Interviewer: The target is RNA polymerase sigma70 from Stenotrophomonas, possibly a single domain of it: MHPLWSDVQLHLPRVWRTVRAYERDRSAQEDLVQEILLAVWQGLPRLRDPARLPAYMLRIAHNLGASHVRQAVRSTDRSPLDQEAMESIADASSDPGEVDTQWLLDALRLIPLPQRQVLLLQLEGFDYKEIAEMLGISTDNVGVRAHRARKALQEIHDGHQ

The starting minibinder is: MSEFEKYRRSKEGFEYLSRGFDRIRELLIALMSGDESISREELSRILKLLLEFMEEIERRERR

The predicted pose of the binder on its target:
Amino acid sequence: MHPLWSDVQLHLPRVWRTVRAYERDRSAQEDLVQEILLAVWQGLPRLRDPARLPAYMLRIAHNLGASHVRQAVRSTDRSPLDQEAMESIADASSDPGEVDTQWLLDALRLIPLPQRQVLLLQLEGFDYKEIAEMLGISTDNVGVRAHRARKALQEIHDGHQ
Amino acid sequence: MSEFEKYRRSKEGFEYLSRGFDRIRELLIALMSGDESISREELSRILKLLLEFMEEIERRERR
């Protein structure tokens, strides 16, 4: 057993949260988690700094998650968040007095992938510099994507009322 | 200039807001992780606070 494998299990909930934001179907989520864990296992011997383990795991999770979404999309769903889509999410709420995990995840899945990746990584506690390193983009680009993610989240908030 | 705005601009105020962001982040993560529900009013307050913290982080990162 690799020395860091027990530490991988400590961060498994982060992987599940990421996967749920990319895929709605439970069986497909399980398949994606397995794919991510295999990739993590294969790369563990090259990880030099154990403190970077969560960033390493989530880099893989977001790469495979985004790839999964792109493979499932056939070029017909390119709409950015718009007011009609946001109103449809609000109308689809099954309990006007409560929201659940699935409602929130459905709303997050409407956010375009570049913004979604940055938002999810911010929610996991990474700062702009860490996100830039994980995604292989400039810190300025992280800032642009974070701004767009905030605007998308604002539209979710406005439609949710 | 309001007292809240003066506090927000200080280093001490920013550190307080960062801790508030961590708590809101934890609440949203808990909701995303399981079969939980909260009131729509509570989610609206959490999202509003998250949006305010994200905006402040954006401003400080641009400096």

Designer: All the structures and effects on binding here come from computation, not measurement.

Interviewer: What happens with S37W and S39Q in the binder's loop, plus L51W in helix 3?

Designer: That variant scores below the starting design, which stays as the working design. Binder Ser37 hydrogen-bonds to target Glu98, a bond tryptophan loses, while position 39 only grazes the target either way. Trp51 keeps most of leucine's neighbours but loses target Leu153, perhaps because the ring is too bulky to settle there.

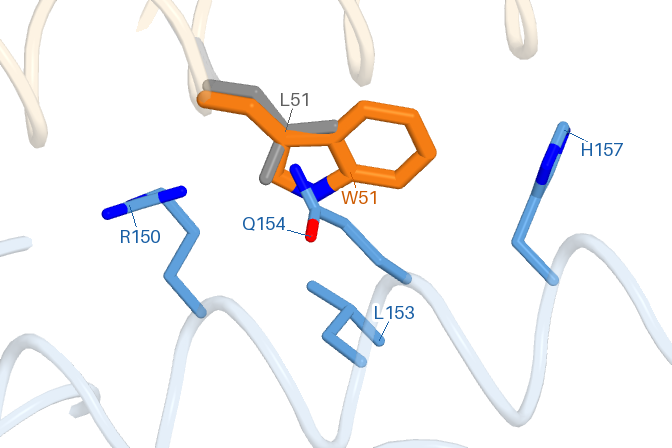
L51W beside target Arg150, Leu153, Gln154 and His157, with the old side chain gray, the new one orange and target residues blue. Only one of the repeated predictions is pictured each time, with dashes for its possible hydrogen bonds; the text follows the consensus of the predictions, so the two can differ.

Interviewer: And M32L in helix 2, with L43I and E55V in helix 3?

Designer: This scores far below the working design, with no reliable placement on the target. Originally, binder Met32 lies against target Arg17, Leu104, Leu105 and Leu108, binder Leu43 against Val99 and Trp103, and binder Glu55 against Arg150. Branched replacements may fit these surfaces poorly, but their effects can't be separated.

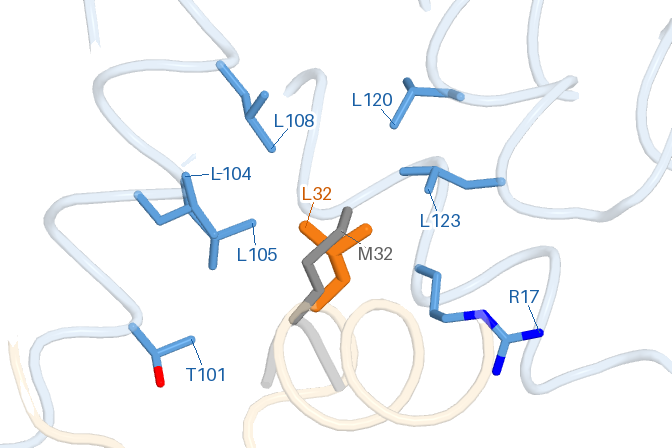
M32L with target Arg17, Leu104, Leu105 and Leu108.

Interviewer: What about L47H and E58D, both in helix 3?

Designer: Together they score far below the working design, and the binder's position becomes uncertain. Its Leu47 rests on target Leu153 and His157, while its Glu58 hydrogen-bonds to target His147 and forms a salt bridge with Arg150. Histidine brings polarity to a greasy contact, and aspartate may be too short to reach glutamate's partners.

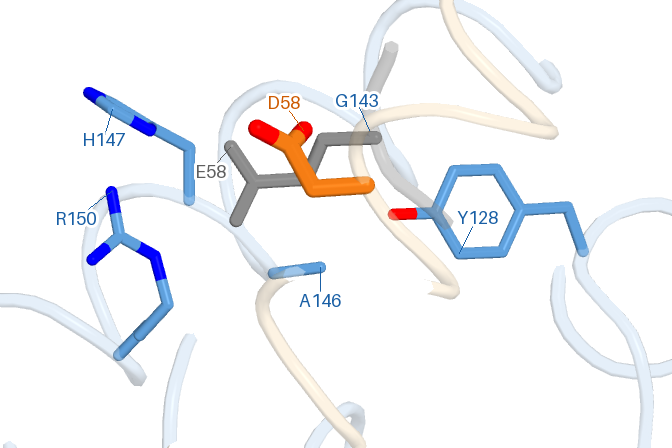
E58D near target His147 and Arg150.

Interviewer: How does R40V, at the start of helix 3, fare alone?

Designer: It scores below the working design. Valine keeps the backbone hydrogen bond to target Gly97 and still touches Glu98 and His160, but loses arginine's hydrogen bonds with His160. A long polar side chain probably helps secure this end of the helix.

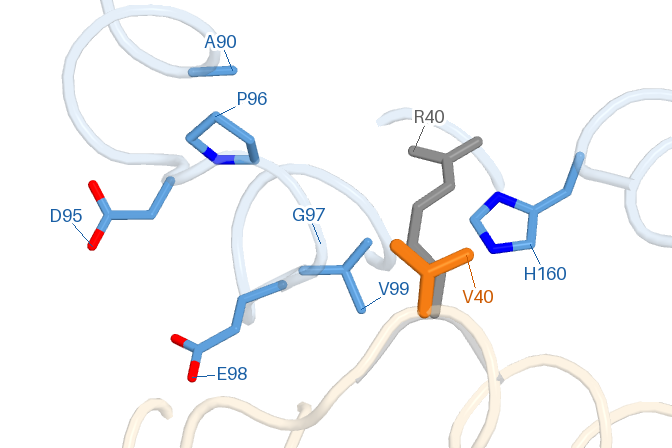
R40V beside target Gly97, Glu98 and His160.

Interviewer: Suppose we put in aromatics, with I29F in helix 2 and M54Y in helix 3?

Designer: The pair scores below the working design. Binder Phe29 meets target Arg17 and Leu123, as isoleucine does. Tyr54 keeps methionine's contacts with target Leu119 and Arg150, adds others, and hydrogen-bonds to the Leu119 backbone. However, binder Ser33 loses its hold on Arg17, so the rings may gain contact at a cost elsewhere.

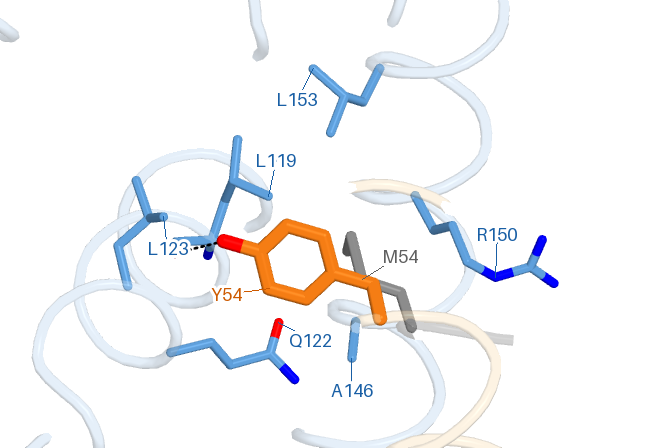
M54Y among target Leu119, Gln122, Leu123, Arg150 and Leu153.

Interviewer: What does L51I do in helix 3?

Designer: It scores above the working design and replaces it. Isoleucine keeps target Arg150, Leu153 and Gln154 but leaves His157, and nearby binder Met54 now reaches target Ala149 and Leu153. Moving the side chain's branch closer to the backbone may let this stretch of helix sit more snugly.

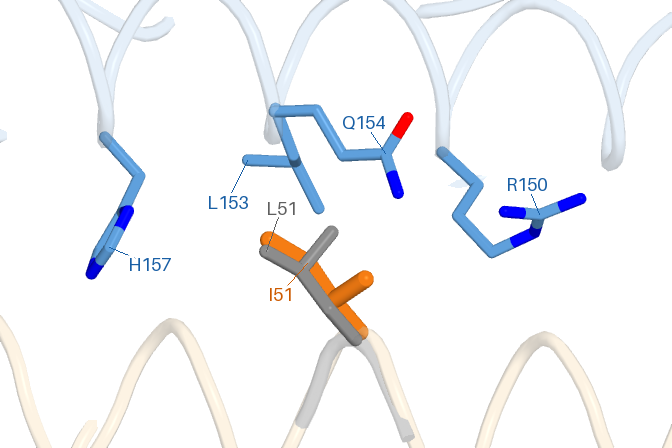
L51I against target Arg150, Leu153, Gln154 and His157.

Interviewer: With Ile51 in place, how about M32L and R40D?

Designer: That combination scores far below the working design. Binder Leu32 touches target Arg17 and Leu105 but loses methionine's contact with Leu108. Asp40 gives up arginine's hydrogen bonds, here to the backbone of target Pro96 and Gly97, and sits near target Asp100. Repulsion between those two acids could add to the poorer packing.

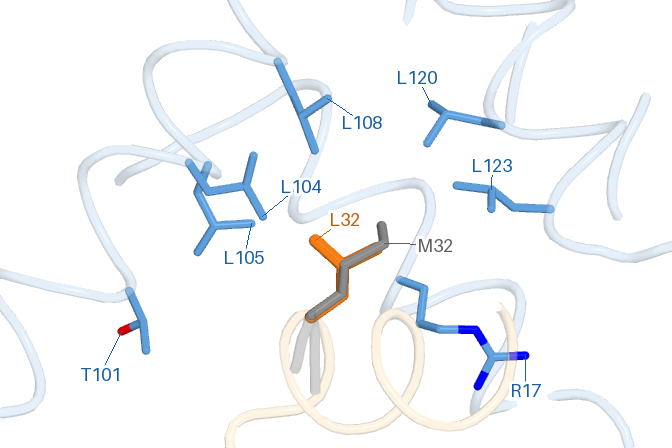
M32L near target Arg17, Leu105 and Leu108.

Interviewer: And M32L paired with I51A?

Designer: It too scores far below the working design, and no dependable complex emerges. Alanine probably cannot cover target Arg150, Leu153 and Gln154 as binder Ile51 does. Every variant carrying Leu32 has fared badly, suggesting that methionine's reach matters, though that mutation never appears alone.

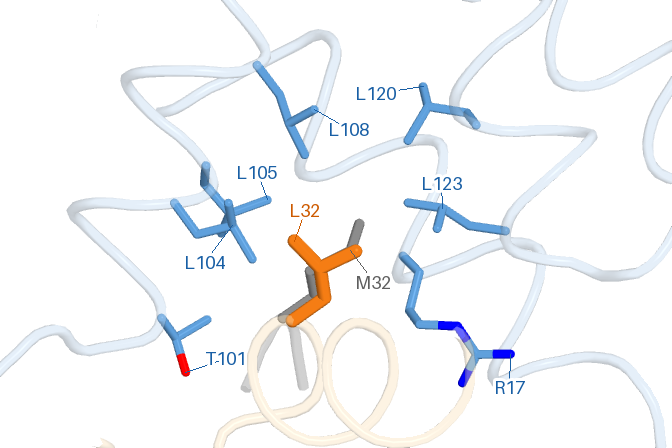
M32L with target Leu104, Leu105 and Leu108 among its surroundings.

Interviewer: What about E61D, near the end of helix 3?

Designer: The variant scores below the working design. Binder Asp61 rests against target Tyr128 just as glutamate does, so the contacts don't explain the drop. Aspartate's weaker tendency to form helices is one possibility.

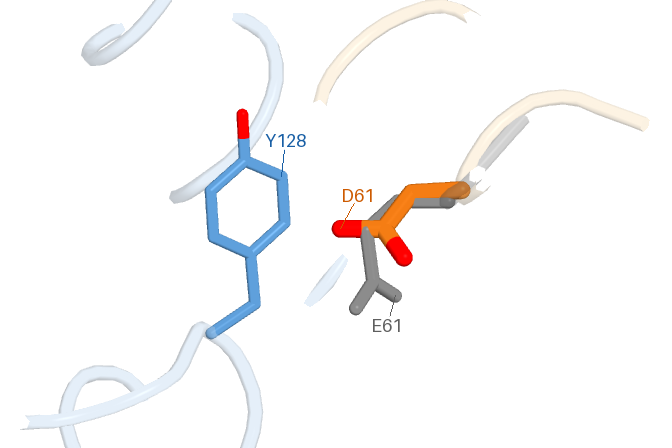
E61D next to target Tyr128.

Interviewer: Take R25E in helix 2, with L50M and E58D in helix 3.

Designer: These score far below the working design, leaving the binding arrangement unresolved. Binder Arg25 normally donates a hydrogen bond to the backbone of target Leu123, which glutamate's side chain cannot do. Methionine reshapes binder Leu50's contact with Leu123 and Leu153, and Asp58 again shortens the reach toward target His147 and Arg150. Any of them could contribute.

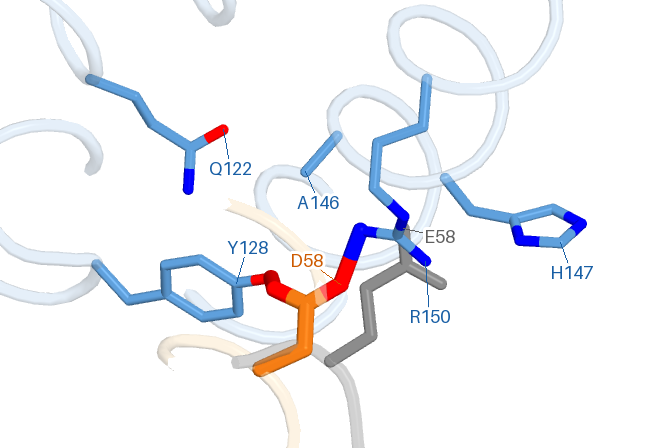
E58D with target Tyr128, His147 and Arg150.

Interviewer: How do S44L and M54E do in helix 3?

Designer: They score far below the working design, without a trustworthy fit to the target. Leucine lacks the hydroxyl that binder Ser44 uses to bond with target His157. Glutamate puts a charge where binder Met54 meets target Leu119, Ala149, Arg150 and Leu153, a largely greasy patch where burying an acid is probably costly despite the arginine.

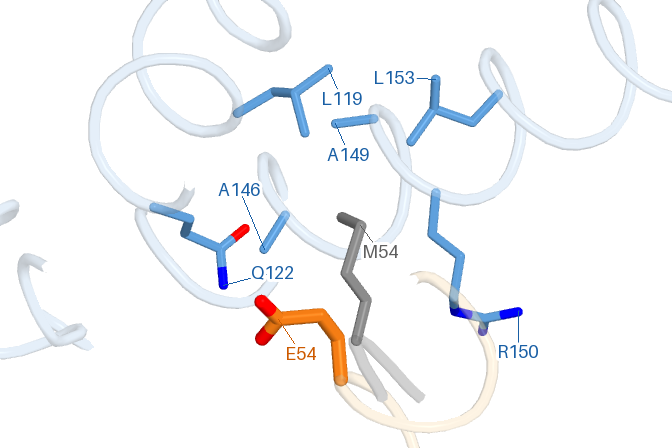
M54E, with the variant laid onto the earlier design's pose, near target Leu119, Ala149, Arg150 and Leu153.

Interviewer: What follows from M32T in helix 2, with D35S and S37V in the loop?

Designer: This one scores below the working design. Binder Thr32 leaves methionine's partners, target Leu105 and Leu108, for Arg17 and Arg20. Val37 touches target Glu98 but loses serine's hydrogen bond, and position 35 only brushes Thr101 either way. Other helix 2 contacts rearrange too, consistent with Met32 helping to seat that helix.

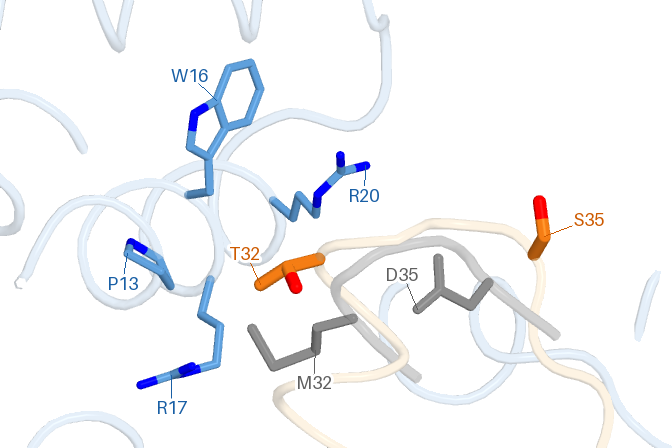
M32T and D35S, with the old binder laid onto the new pose, near target Pro13, Trp16, Arg17 and Arg20.

Interviewer: And larger side chains in helix 3, S44H and I57F?

Designer: The result scores below the working design. Binder His44 still hydrogen-bonds to target His157 and adds a bond to Gln161, though serine's backbone bond disappears. Phe57 leans on target Tyr128, like isoleucine. The contacts offer no clear reason for the decline.

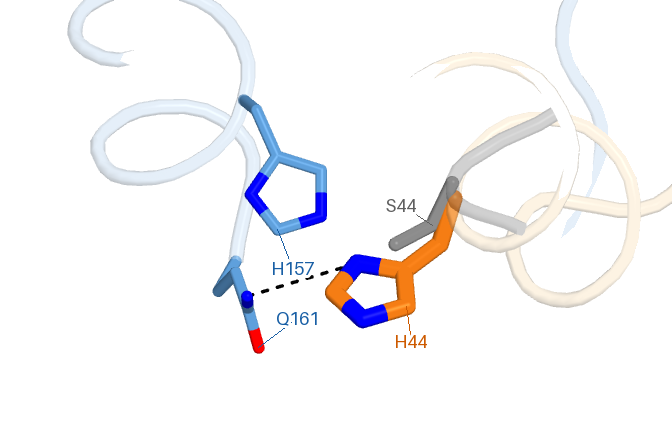
S44H beside target His157 and Gln161.

Interviewer: What about L28V and S33D in helix 2, plus M54I?

Designer: This variant scores above the working design, and all three mutations carry forward. Binder Val28 settles against target Leu123, which leucine only skims. Asp33 replaces serine's backbone bond to target Arg20 with salt bridges to Arg17 and Arg20. Ile54 keeps target Leu119 and Arg150, trading Ala149 and Leu153 for Ala146. The charge pairing is an appealing explanation, but no mutation is isolated.

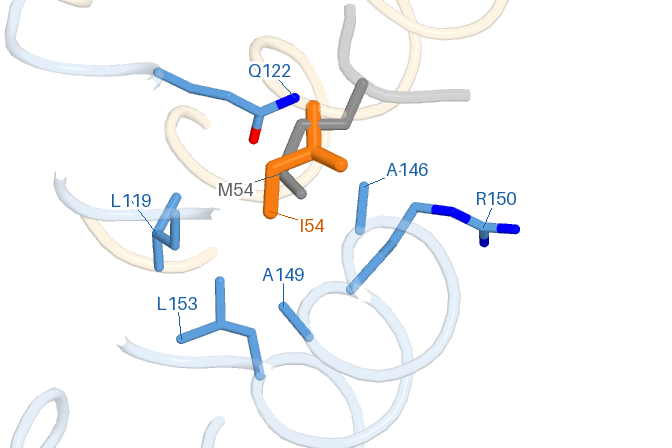
M54I among target Leu119, Ala146, Ala149, Arg150 and Leu153.

Interviewer: From there, what happens with V28L and I29Q in helix 2?

Designer: They score far below the working design. Binder Leu28 again hardly reaches target Leu123. Gln29 keeps isoleucine's contact with target Arg17 and gains a hydrogen bond to the Leu123 backbone. That bond may not repay the loss of nonpolar packing, although either mutation could be responsible.

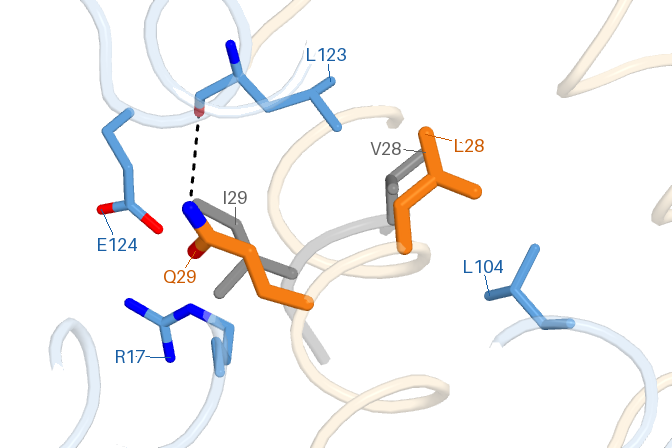
I29Q and V28L near target Arg17, Leu104, Leu123 and Glu124.

Interviewer: And I38V in the loop, with I54L in helix 3?

Designer: The pair scores above the working design and takes its place. Binder Val38 exchanges isoleucine's packing against target Val99 and Trp103 for a backbone hydrogen bond with Val99. Leu54 keeps target Arg150 but lets go of Leu119 and Ala146. Meanwhile, binder Leu31 regains its backbone bond to target Thr101, and Ile51 reaches His157. Better seating of the loop may outweigh the lost packing.

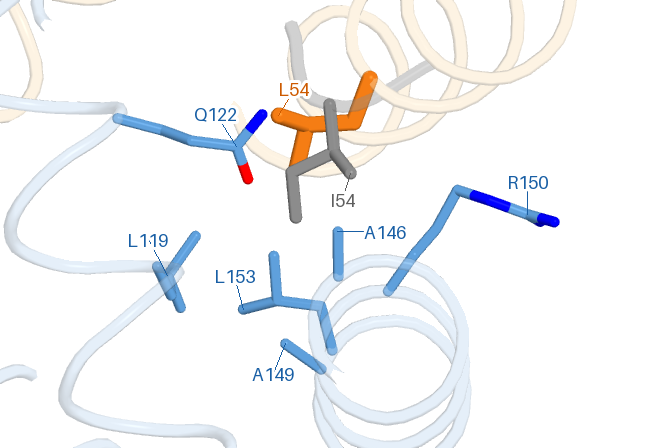
I54L near target Leu119, Ala146 and Arg150.

Interviewer: What does S44E do by itself in helix 3?

Designer: It scores about level with the working design, so serine stays. Glutamate loses the side-chain hydrogen bond to target His157, keeps the backbone one and touches His160. Serine's hydroxyl therefore seems dispensable here.

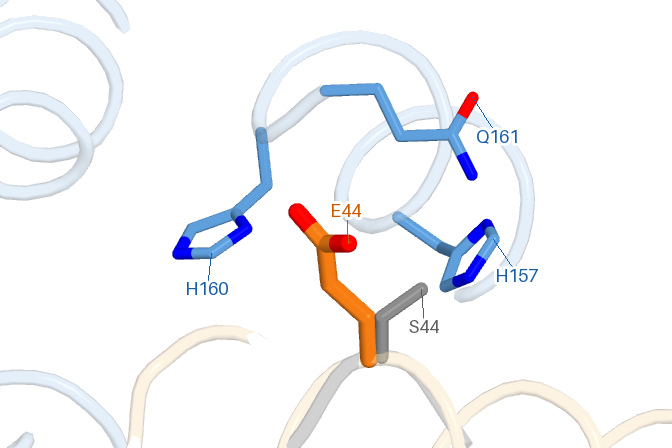
S44E beside target His157, His160 and Gln161.

Interviewer: How about L31F in helix 2, with L47I and I57E in helix 3?

Designer: That set scores below the working design. Binder Phe31 keeps its backbone bond to target Thr101 and adds packing there and on Leu104. Ile47 extends leucine's contact with target His157 to Trp103 and Leu153. But Glu57 largely loses isoleucine's contact with target Tyr128, and binder Met32 slips off Leu105. Those losses may outweigh the gains.

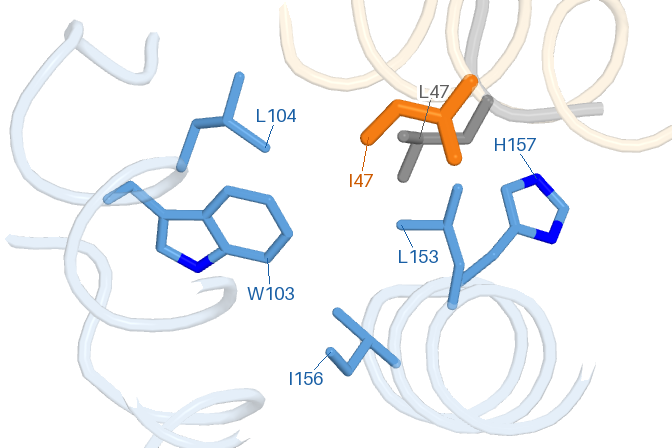
L47I among target Trp103, Leu153 and His157.

Interviewer: And F53Y, in helix 3?

Designer: Its score is essentially unchanged from the working design, which keeps phenylalanine. Neither ring makes a lasting contact with the target in this setting, so the added hydroxyl probably has little to act on.

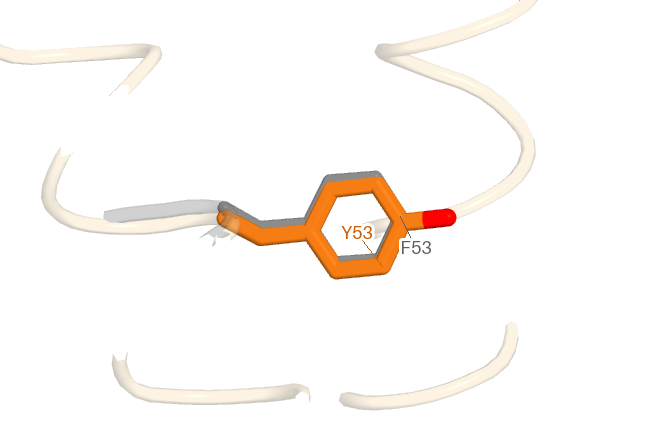
F53Y, with no target residue close enough to be drawn.

Interviewer: Which design comes out best overall?

Designer: The one carrying L28V, S33D, I38V, L51I and M54L. It scores far above the start, and its interface is predicted with confidence. Its sequence is: MSEFEKYRRSKEGFEYLSRGFDRIRELVIALMDGDESVSREELSRILKLLIEFLEEIERRERR

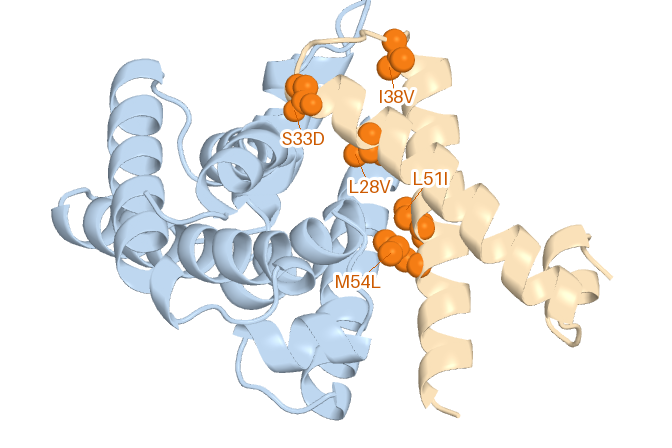
The whole final complex, with the target pale blue, the binder pale orange and side chains that differ from the start as orange spheres.

Interviewer: So what does this target want from a binder?

Designer: The predictions favor two helices with moderately sized nonpolar side chains, flanked by well-placed charges. On binder helix 2, that means Met32 reaching target Leu104, Leu105 and Leu108, compact Val28 and hydrogen-bonding Arg25 at target Leu123, Ile29 against target Arg17, and acidic Asp33 between target Arg17 and Arg20. The binder's loop holds on through hydrogen bonds, from Ser37 to target Glu98 and from its backbone to target Val99 and Thr101.

Along helix 3, they favor long, polar Arg40 by target His160, then aliphatic residues at binder positions 43, 47, 50, 51 and 54, covering target Trp103, Leu123, Arg150, Leu153 and His157. Ile51 is the clearest individual gain. Farther along, binder Glu58 pairs with target His147 and Arg150, while binder Ile57 and Glu61 rest on target Tyr128. Positions 44 and 53 allow some variation.

The predictions disfavor valine at 40 and aspartate at 61. With less certainty, since these mutations come in groups, they also argue against replacing Met32, shortening Glu58, putting acids at 25, 40, 54 or 57, shrinking Ile51 to alanine, or placing large rings at 29, 51 or 54. Extra contacts alone are no guarantee of better predicted binding.